# Fitting a minibinder to a YlxP-like protein

The surface to be covered is a set of β-strands and neighboring loops on the YlxP-like protein from Halanaerobium. The binder is a helical protein of 64 residues.

Target sequence: MIIASCKLKLYLPGLSSLKDKRHIIKSLLQKSKNKFNVAAAELESQDYLQTAVIGVVTVGNDYRYLQSIMDKYLDFIDTFHEFSVDDYEVNISR

Starting binder: SSDSPIKLPISLLGRAAEAIGSGVDTKALTDLAQQLFDILAEGVDEEDVERAEEVVEKFIKENS

Folding the sequences together gives this model.
């Protein structure tokens, strides 16, 4: 049993309200869970207008498969124009 | 070494997987991870930890 996780720090320029930010983040989390077999949540900075920290976790039996899932997830994240990735950390371990 | 709000949910998830052993459903474990995120994502106090541990214990019992 292997646990893969990704922590993302996102920059969301040009927002004028936390309501708009929360809408964007909620959509991201739902799309993440719809497209991938992952758990996903906003972990911190919920009250910050232009920053979001997202956690994503999935479980599998194959290290290389989980690496490919994390790579595909990062590619998916790069398709969004509402934000950019300031930093990320991927961990795949038992 | 830096503490991260993702660390405790992952630690609890690992305990559940280890306690059940082989044959545990990876989809069920991923669903458990979401429940732990829902409890623990925005800060962690003793009540939240107790709730998370209760969820883990119930999961182990139901899947053992």
């Amino acid at each position: 049993m292997i646990i893969a996780s990704c922590k993302l720090k996102l920059y969301l320029p040009g927002l004028s309200s936390l309501k708009d930010k929360r809408h964007i983040i909620k959509s991201l989390l739902q799309k993440s869970k719809n497209k991938f077999n992952v758990a996903a949540a906003e972990l911190e900075s919920q009250d910050y207008l232009q920053t979001a920290v997202i956690g994503v976790v999935t479980v599998g039996n194959d290290y290389r498969y989980l690496q490919s899932i994390m790579d595909k997830y990062l590619d998916f994240i790069d398709t969004f124009h509402e934000f950019s990735v300031d930093d990320y950390e991927v961990n795949i371990s038992r | 070494s830096s503490d991260s709000p993702i660390k405790l949910p992952i630690s609890l998830l690992g305990r559940a997987a280890e306690a059940i052993g082989s044959g545990v459903d990876t989809k069920a474990l991923t669903d458990l991870a979401q429940q732990l995120f829902d409890i623990l994502a925005e800060g962690v106090d003793e009540e939240d930890v107790e709730r998370a541990e209760e969820v883990v214990e119930k999961f182990i019992k139901e899947n053992s």

Every structure and binding outcome here comes from computation, with nothing measured. Each mutant is made from and compared with the template, the best binder so far.

## p.Ser4Trp + p.Thr26Met + p.Ala33Lys

What do three larger side chains do?

Prediction: Predicted binding is greatly reduced, and no reliable complex emerges. In the template, Ser4 hydrogen-bonds to target Lys7, Thr26 meets target Met1, Val59 and Gly60, and Ala33 rests on target Val57. Crowding, or a charge against that valine, may be responsible.

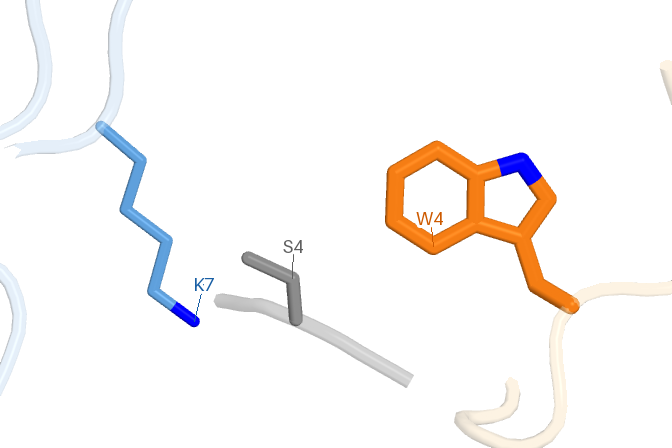
p.Ser4Trp is overlaid on the template pose near target Lys7, with the old side chain gray, the new orange and target residues blue. Dashes in these pictures mark polar contacts in a single prediction; a bond that most other predictions lack is treated as absent in the text.

## p.Leu13Phe + p.Phe37Tyr

How are an extra ring and a hydroxyl received?

Prediction: The pair is computed to be strongly unfavorable. Phe13 keeps target Ile3 and adds Val57 and Val59, while binder Ile6 and Ile10 lose that same Val57. Tyr37 retains phenylalanine's largely nonpolar patch (target Ala39, Ala40, Ala41, Leu43, Gly55 and Val57), where burying a hydroxyl may be costly.

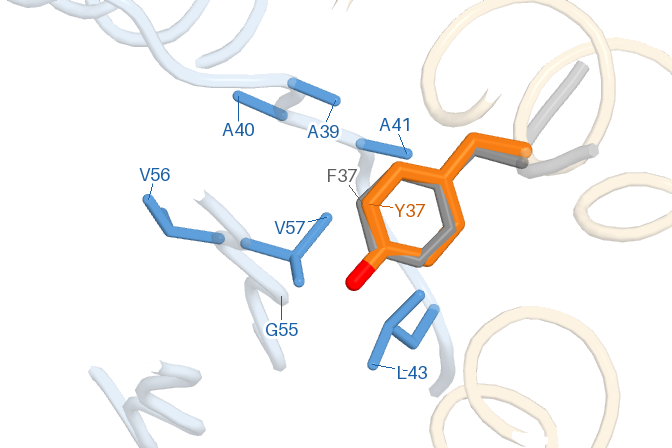
p.Phe37Tyr is shown with target Ala39 to Ala41, Leu43 and Val57.

## p.Ser4Ala + p.Leu29Asp

What follows from removing a hydroxyl and adding an acid?

Prediction: The predicted effect is strongly negative, and the binder cannot be placed confidently. Leu29 lies against target Met1 and Val59, which offer a carboxylate little compensation for lost water. Ala4 also lacks the hydroxyl that bonds to target Lys7.

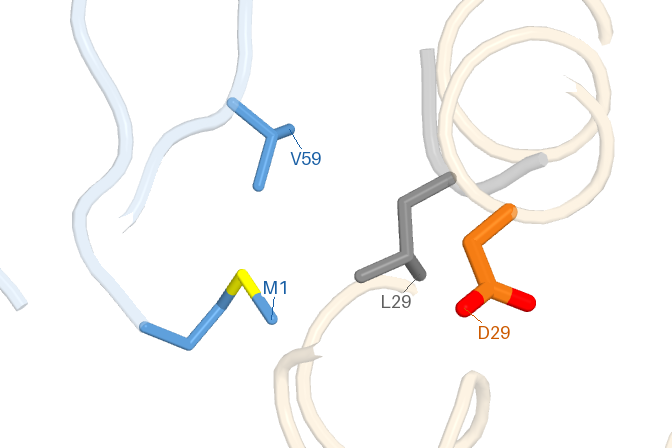
p.Leu29Asp is overlaid on the template pose beside target Met1 and Val59.

## p.Lys27Arg + p.Ala41Met

Does longer reach along helix 2 matter?

Prediction: Predicted binding is essentially unchanged, so the template stays. Binder Met41 settles against target Ala41 and Leu43, which alanine only grazes, while Arg27 loosens the contact with target Asn37. The two may offset each other.

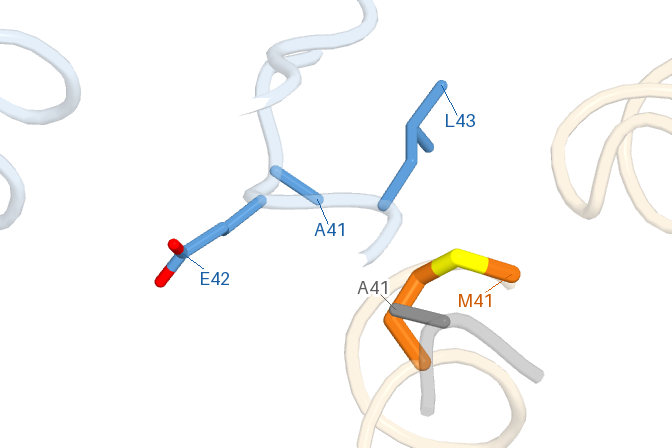
p.Ala41Met appears with target Ala41, Glu42 and Leu43.

## p.Leu13Gln + p.Leu29Tyr + p.Glu42Val

What if two leucines become more polar and a loop loses a charge?

Prediction: Predicted affinity is much lower. Gln13 only skims target Ile3, against which leucine sits, suggesting lost hydrophobic packing. Tyr29 keeps target Met1 and Val59, and binder Val42 gives up a faint contact with target Gln46.

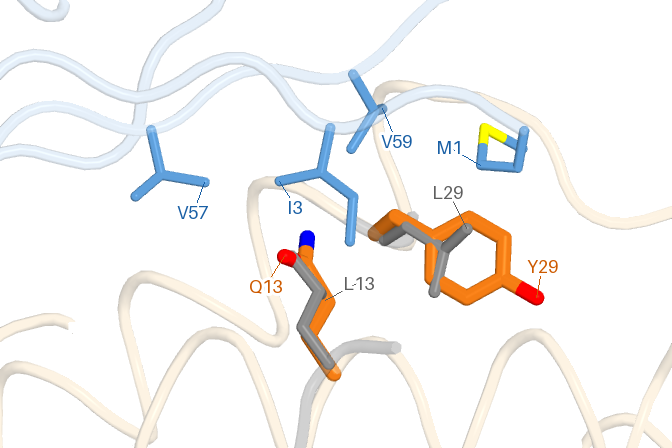
p.Leu13Gln + p.Leu29Tyr is shown with target Met1, Ile3, Val57 and Val59.

## p.Pro5Ile + p.Gly14Arg + p.Thr30Ile

How do two isoleucines and an arginine fare?

Prediction: Predicted binding is improved, and this mutant becomes the template. Where glycine hardly reaches the target, Arg14 lies against target Ile3 and Arg94 and hydrogen-bonds to target Ser93 and the Arg94 backbone. Ile30 adds target Val59 to Asn37 and Val38, while Ile5 keeps target Leu43 but loses Glu44. Both the new bonds and the nonpolar coverage plausibly contribute.

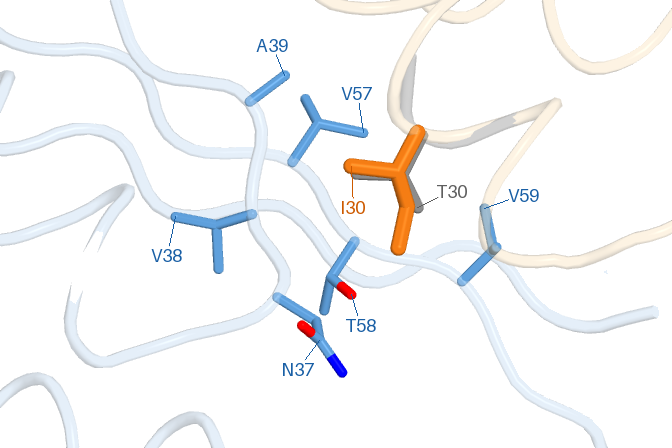
p.Thr30Ile appears among target Asn37, Val38, Ala39 and Val59.

## p.Ile6Gln + p.Leu13Ile + p.Thr26Trp

What happens when tryptophan joins two helix 1 mutations?

Prediction: The combination is predicted to be harmful, and the binder docks differently. Trp26 leaves target Val59 for a patch including Leu43, Gly55 and Val57. Position 6 moves from target Leu43 to Val59, and position 13 from target Ile3 to Ala39. The large ring may favor this rearrangement.

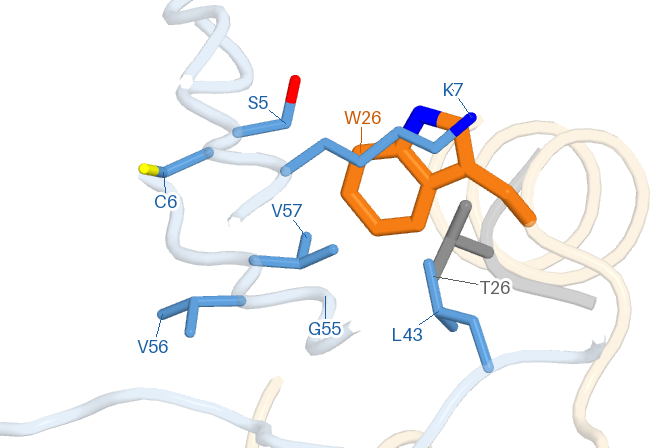
p.Thr26Trp is shown near target Lys7, Leu43 and Val57, with the old binder overlaid on the new pose.

## p.Ser2Asn + p.Ala17Ser

What do two small polar replacements change?

Prediction: They are predicted to be harmless, but are not kept. Asn2 loses serine's hydrogen bonds to target Lys7 and Glu44, and Ser17 eases away from target Met1. These peripheral contacts seem to contribute little.

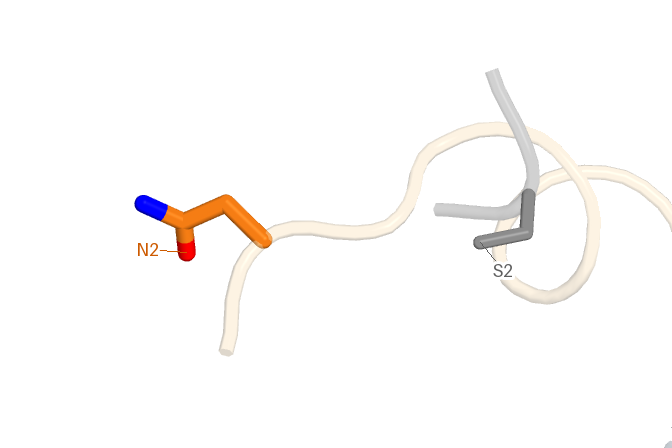
p.Ser2Asn is shown with the old binder overlaid on the new pose and no target residue close enough to draw.

## p.Ile5Leu + p.Phe37Tyr

How does tyrosine behave with a different companion?

Prediction: Predicted binding is sharply reduced. Leu5 only brushes target Leu43, and binder Ser2 loses its bond to target Lys7. Tyr37 keeps the ring's contacts and adds target Leu43. Both tyrosine mutants fare poorly, casting suspicion on the hydroxyl, although neither isolates it.

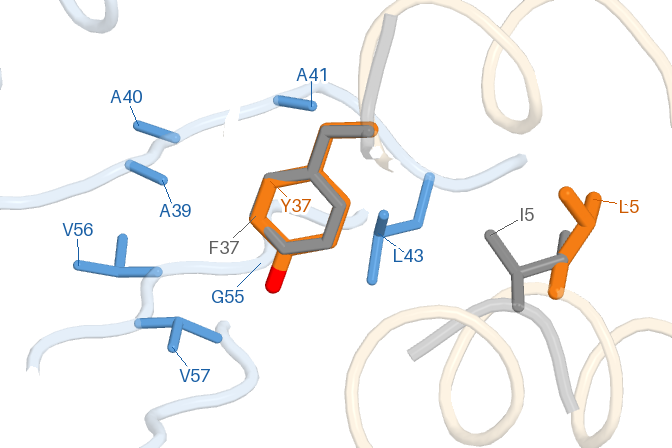
p.Ile5Leu + p.Phe37Tyr appears with target Ala39 to Ala41, Leu43 and Val57.

## p.Ile30Val + p.Phe37Leu

What comes of trimming two hydrophobic side chains?

Prediction: Predicted affinity is higher, and both mutations enter the template. Val30 trades target Val59 for Ala39. Leu37 keeps target Ala39 to Ala41 but releases Gly55 and Val57. Binder Ile6 now reaches target Gly55, and binder Ala41 forms a backbone-to-backbone hydrogen bond with target Glu44. Smaller side chains may let helix 2 seat better.

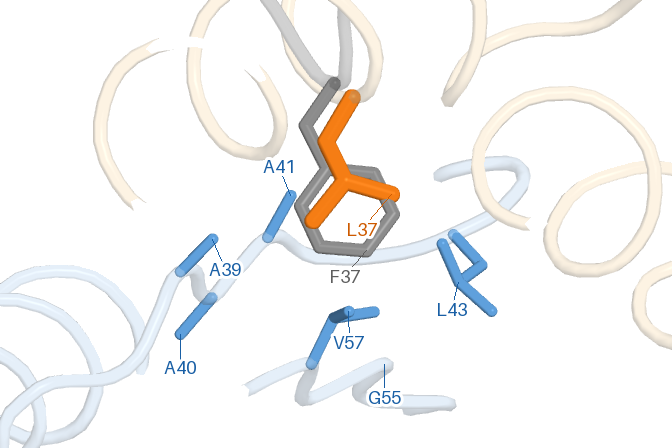
p.Phe37Leu is shown with target Ala39 to Ala41, Leu43, Gly55 and Val57.

## p.Ser2Ala + p.Ala17Ile

Do more hydrophobic ends on helix 1 make a difference?

Prediction: The predicted effect is neutral, and the template stands. Ile17 adds target Ile3 to Met1, while Ala2 loses the bond to target Lys7 and bonds through its backbone to target Glu44. Extra contact need not raise predicted affinity.

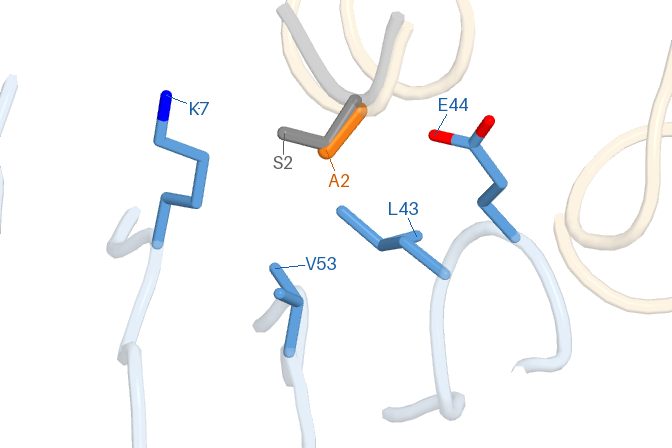
p.Ser2Ala appears with target Lys7, Leu43, Glu44 and Val53.

## p.Ile10Arg + p.Val30Ile

What if arginine enters helix 1 as Ile30 returns?

Prediction: This is computed to be unfavorable. Ile10 covers target Ile3 and Val57. Arg10 leaves that valine and hydrogen-bonds to target Ser5, Ser93 and the backbones of Ile3 and Asn91, which may not repay partial burial of its charge. Ile30, swapping target Ala39 for Val59, could share the blame.

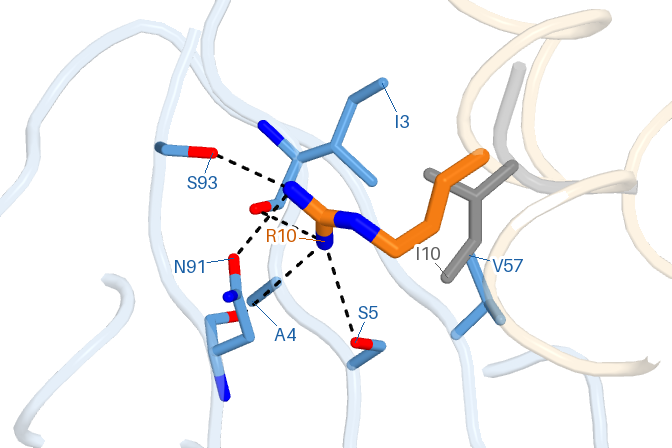
p.Ile10Arg is shown with target Ile3, Ser5, Val57, Asn91 and Ser93.

## p.Ile6Val + p.Val24Leu + p.Ala33Glu

How do two conservative swaps combine with a glutamate?

Prediction: They are predicted to be very harmful, leaving no dependable pose. Template Ile6 contacts target Leu43 and Gly55, Val24 grazes target Met1, and Ala33 sits near target Ala39 and Val57. A charge facing that last nonpolar pair is a plausible cause.

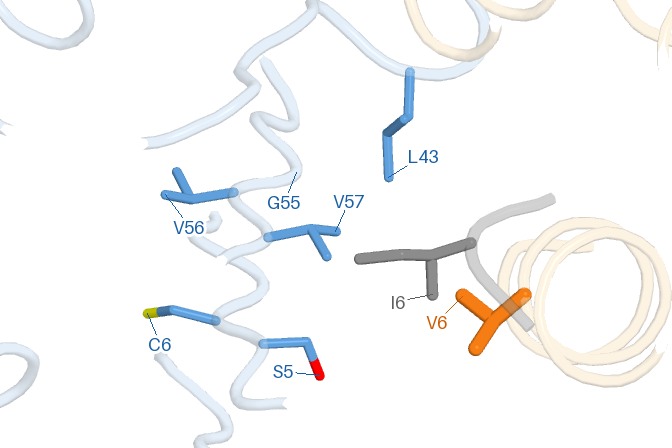
p.Ile6Val is overlaid on the template pose near target Leu43, Gly55 and Val57.

## p.Ile5Glu + p.Ala33Tyr + p.Glu42Leu

What results from relocating an acid and adding a ring?

Prediction: Predicted affinity is far lower. Ile5 rests on target Leu43 and Glu44, whereas Glu5 probably repels the latter. Leu42 forfeits glutamate's hydrogen bonds to target Ser45, and binder Ala41 loses its backbone bond. Tyr33 presses on target Ala39 and Val57, perhaps propping the helix away.

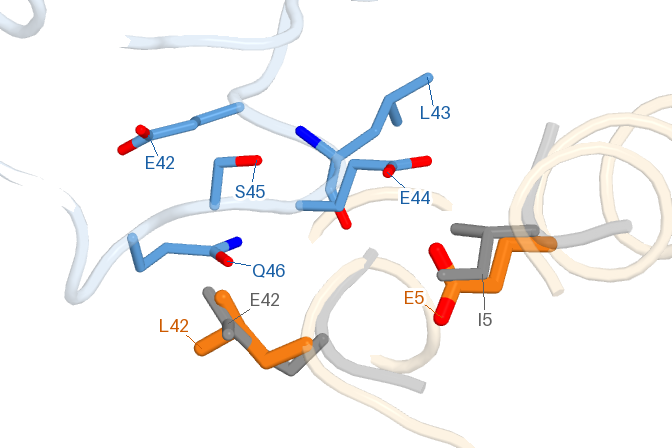
p.Ile5Glu + p.Glu42Leu appears beside target Glu42 to Gln46.

## p.Asp45Thr + p.Glu46Pro

Do two acids at the start of helix 3 matter?

Prediction: Predicted binding is about unchanged, and the mutations are not retained. Neither position contacts the target steadily before or after, which probably explains the tolerance.

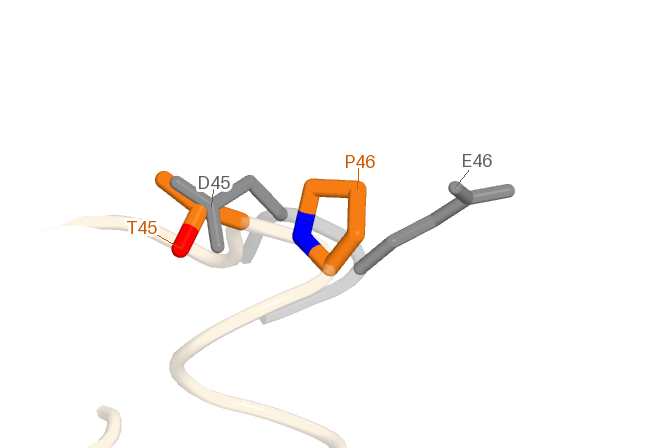
p.Asp45Thr + p.Glu46Pro is shown with no target residue close enough to draw.

## p.Arg14Met + p.Val30Asp + p.Gln34Ile

What if polarity is switched at three sites?

Prediction: The mutant is computed to be highly unfavorable, with no trustworthy docking. Met14 cannot reproduce arginine's hydrogen bonds, nor Ile34 glutamine's bond to the target Ala40 backbone. Asp30 would bring a charge to valine's site on target Asn37, Val38 and Ala39. Any of these could contribute.

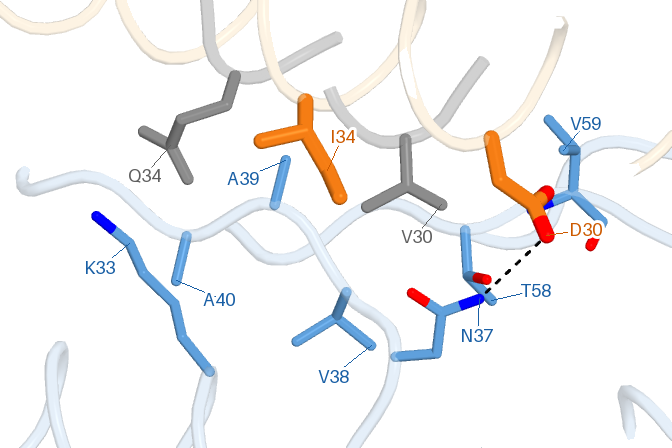
p.Val30Asp + p.Gln34Ile is overlaid on the template pose near target Asn37 to Ala40 and Val59.

## p.Ser1Arg + p.Gln34Met + p.Leu37Asn

What does moving an amide along helix 2 do, alongside a terminal arginine?

Prediction: The predicted effect is severely negative, and the binder's placement is uncertain. Asn37 would set a polar group against target Ala39 to Ala41, and Met34 cannot keep the bond to target Ala40. Ser1 only brushes target Glu44, so its replacement seems less likely to matter.

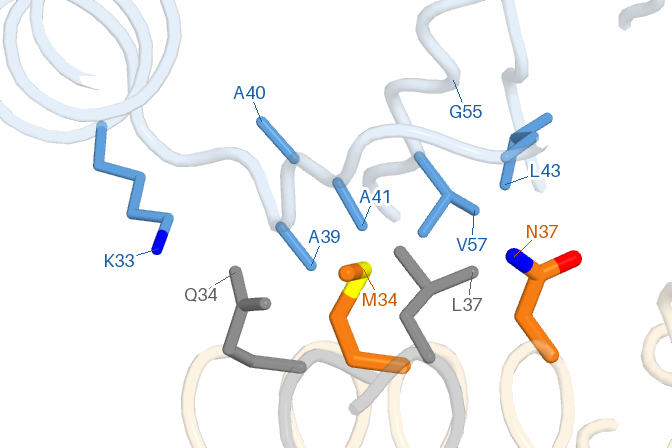
p.Gln34Met + p.Leu37Asn is overlaid on the template pose near target Ala39 to Ala41, Leu43 and Val57.

## What this target wants

The best design carries p.Pro5Ile + p.Gly14Arg + p.Thr30Val + p.Phe37Leu. Its predicted binding is greatly improved over the start, and its interface is modelled with confidence.

Final binder: SSDSIIKLPISLLRRAAEAIGSGVDTKALVDLAQQLLDILAEGVDEEDVERAEEVVEKFIKENS

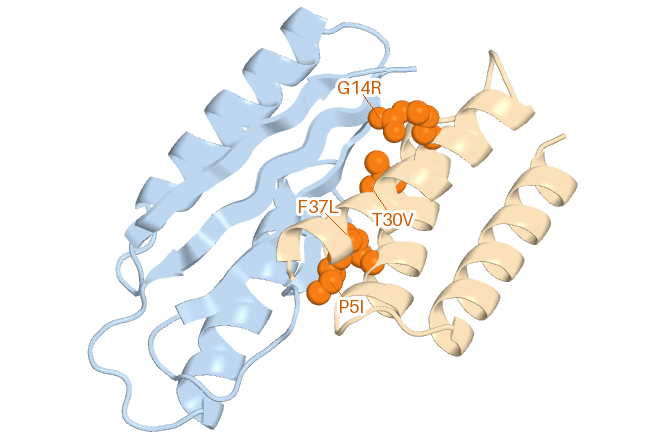
The final complex shows the target in pale blue, the binder in pale orange and side chains that differ from the start as orange spheres.

Because every mutant combines mutations, preferences at single positions are inferences.

On helix 1, the predictions favor aliphatic side chains: Ile5 and Ile6 on target Leu43, Ile10 on target Ile3 and Val57, and Leu13 on target Ile3. On helix 2, they favor Leu29 against target Met1 and Val59, with the moderately sized Val30 and Leu37 along target Asn37 to Ala41, and a small alanine at binder position 33.

Around this core, they favor hydrogen-bonding side chains: Arg14 to target Ser93 and the Arg94 backbone, Gln34 to the target Ala40 backbone, and binder Glu42 to target Ser45.

They disfavor charges at binder positions 5, 10, 29, 30 and 33, bulky replacements at 26 and 33, and a hydroxyl or amide at 37.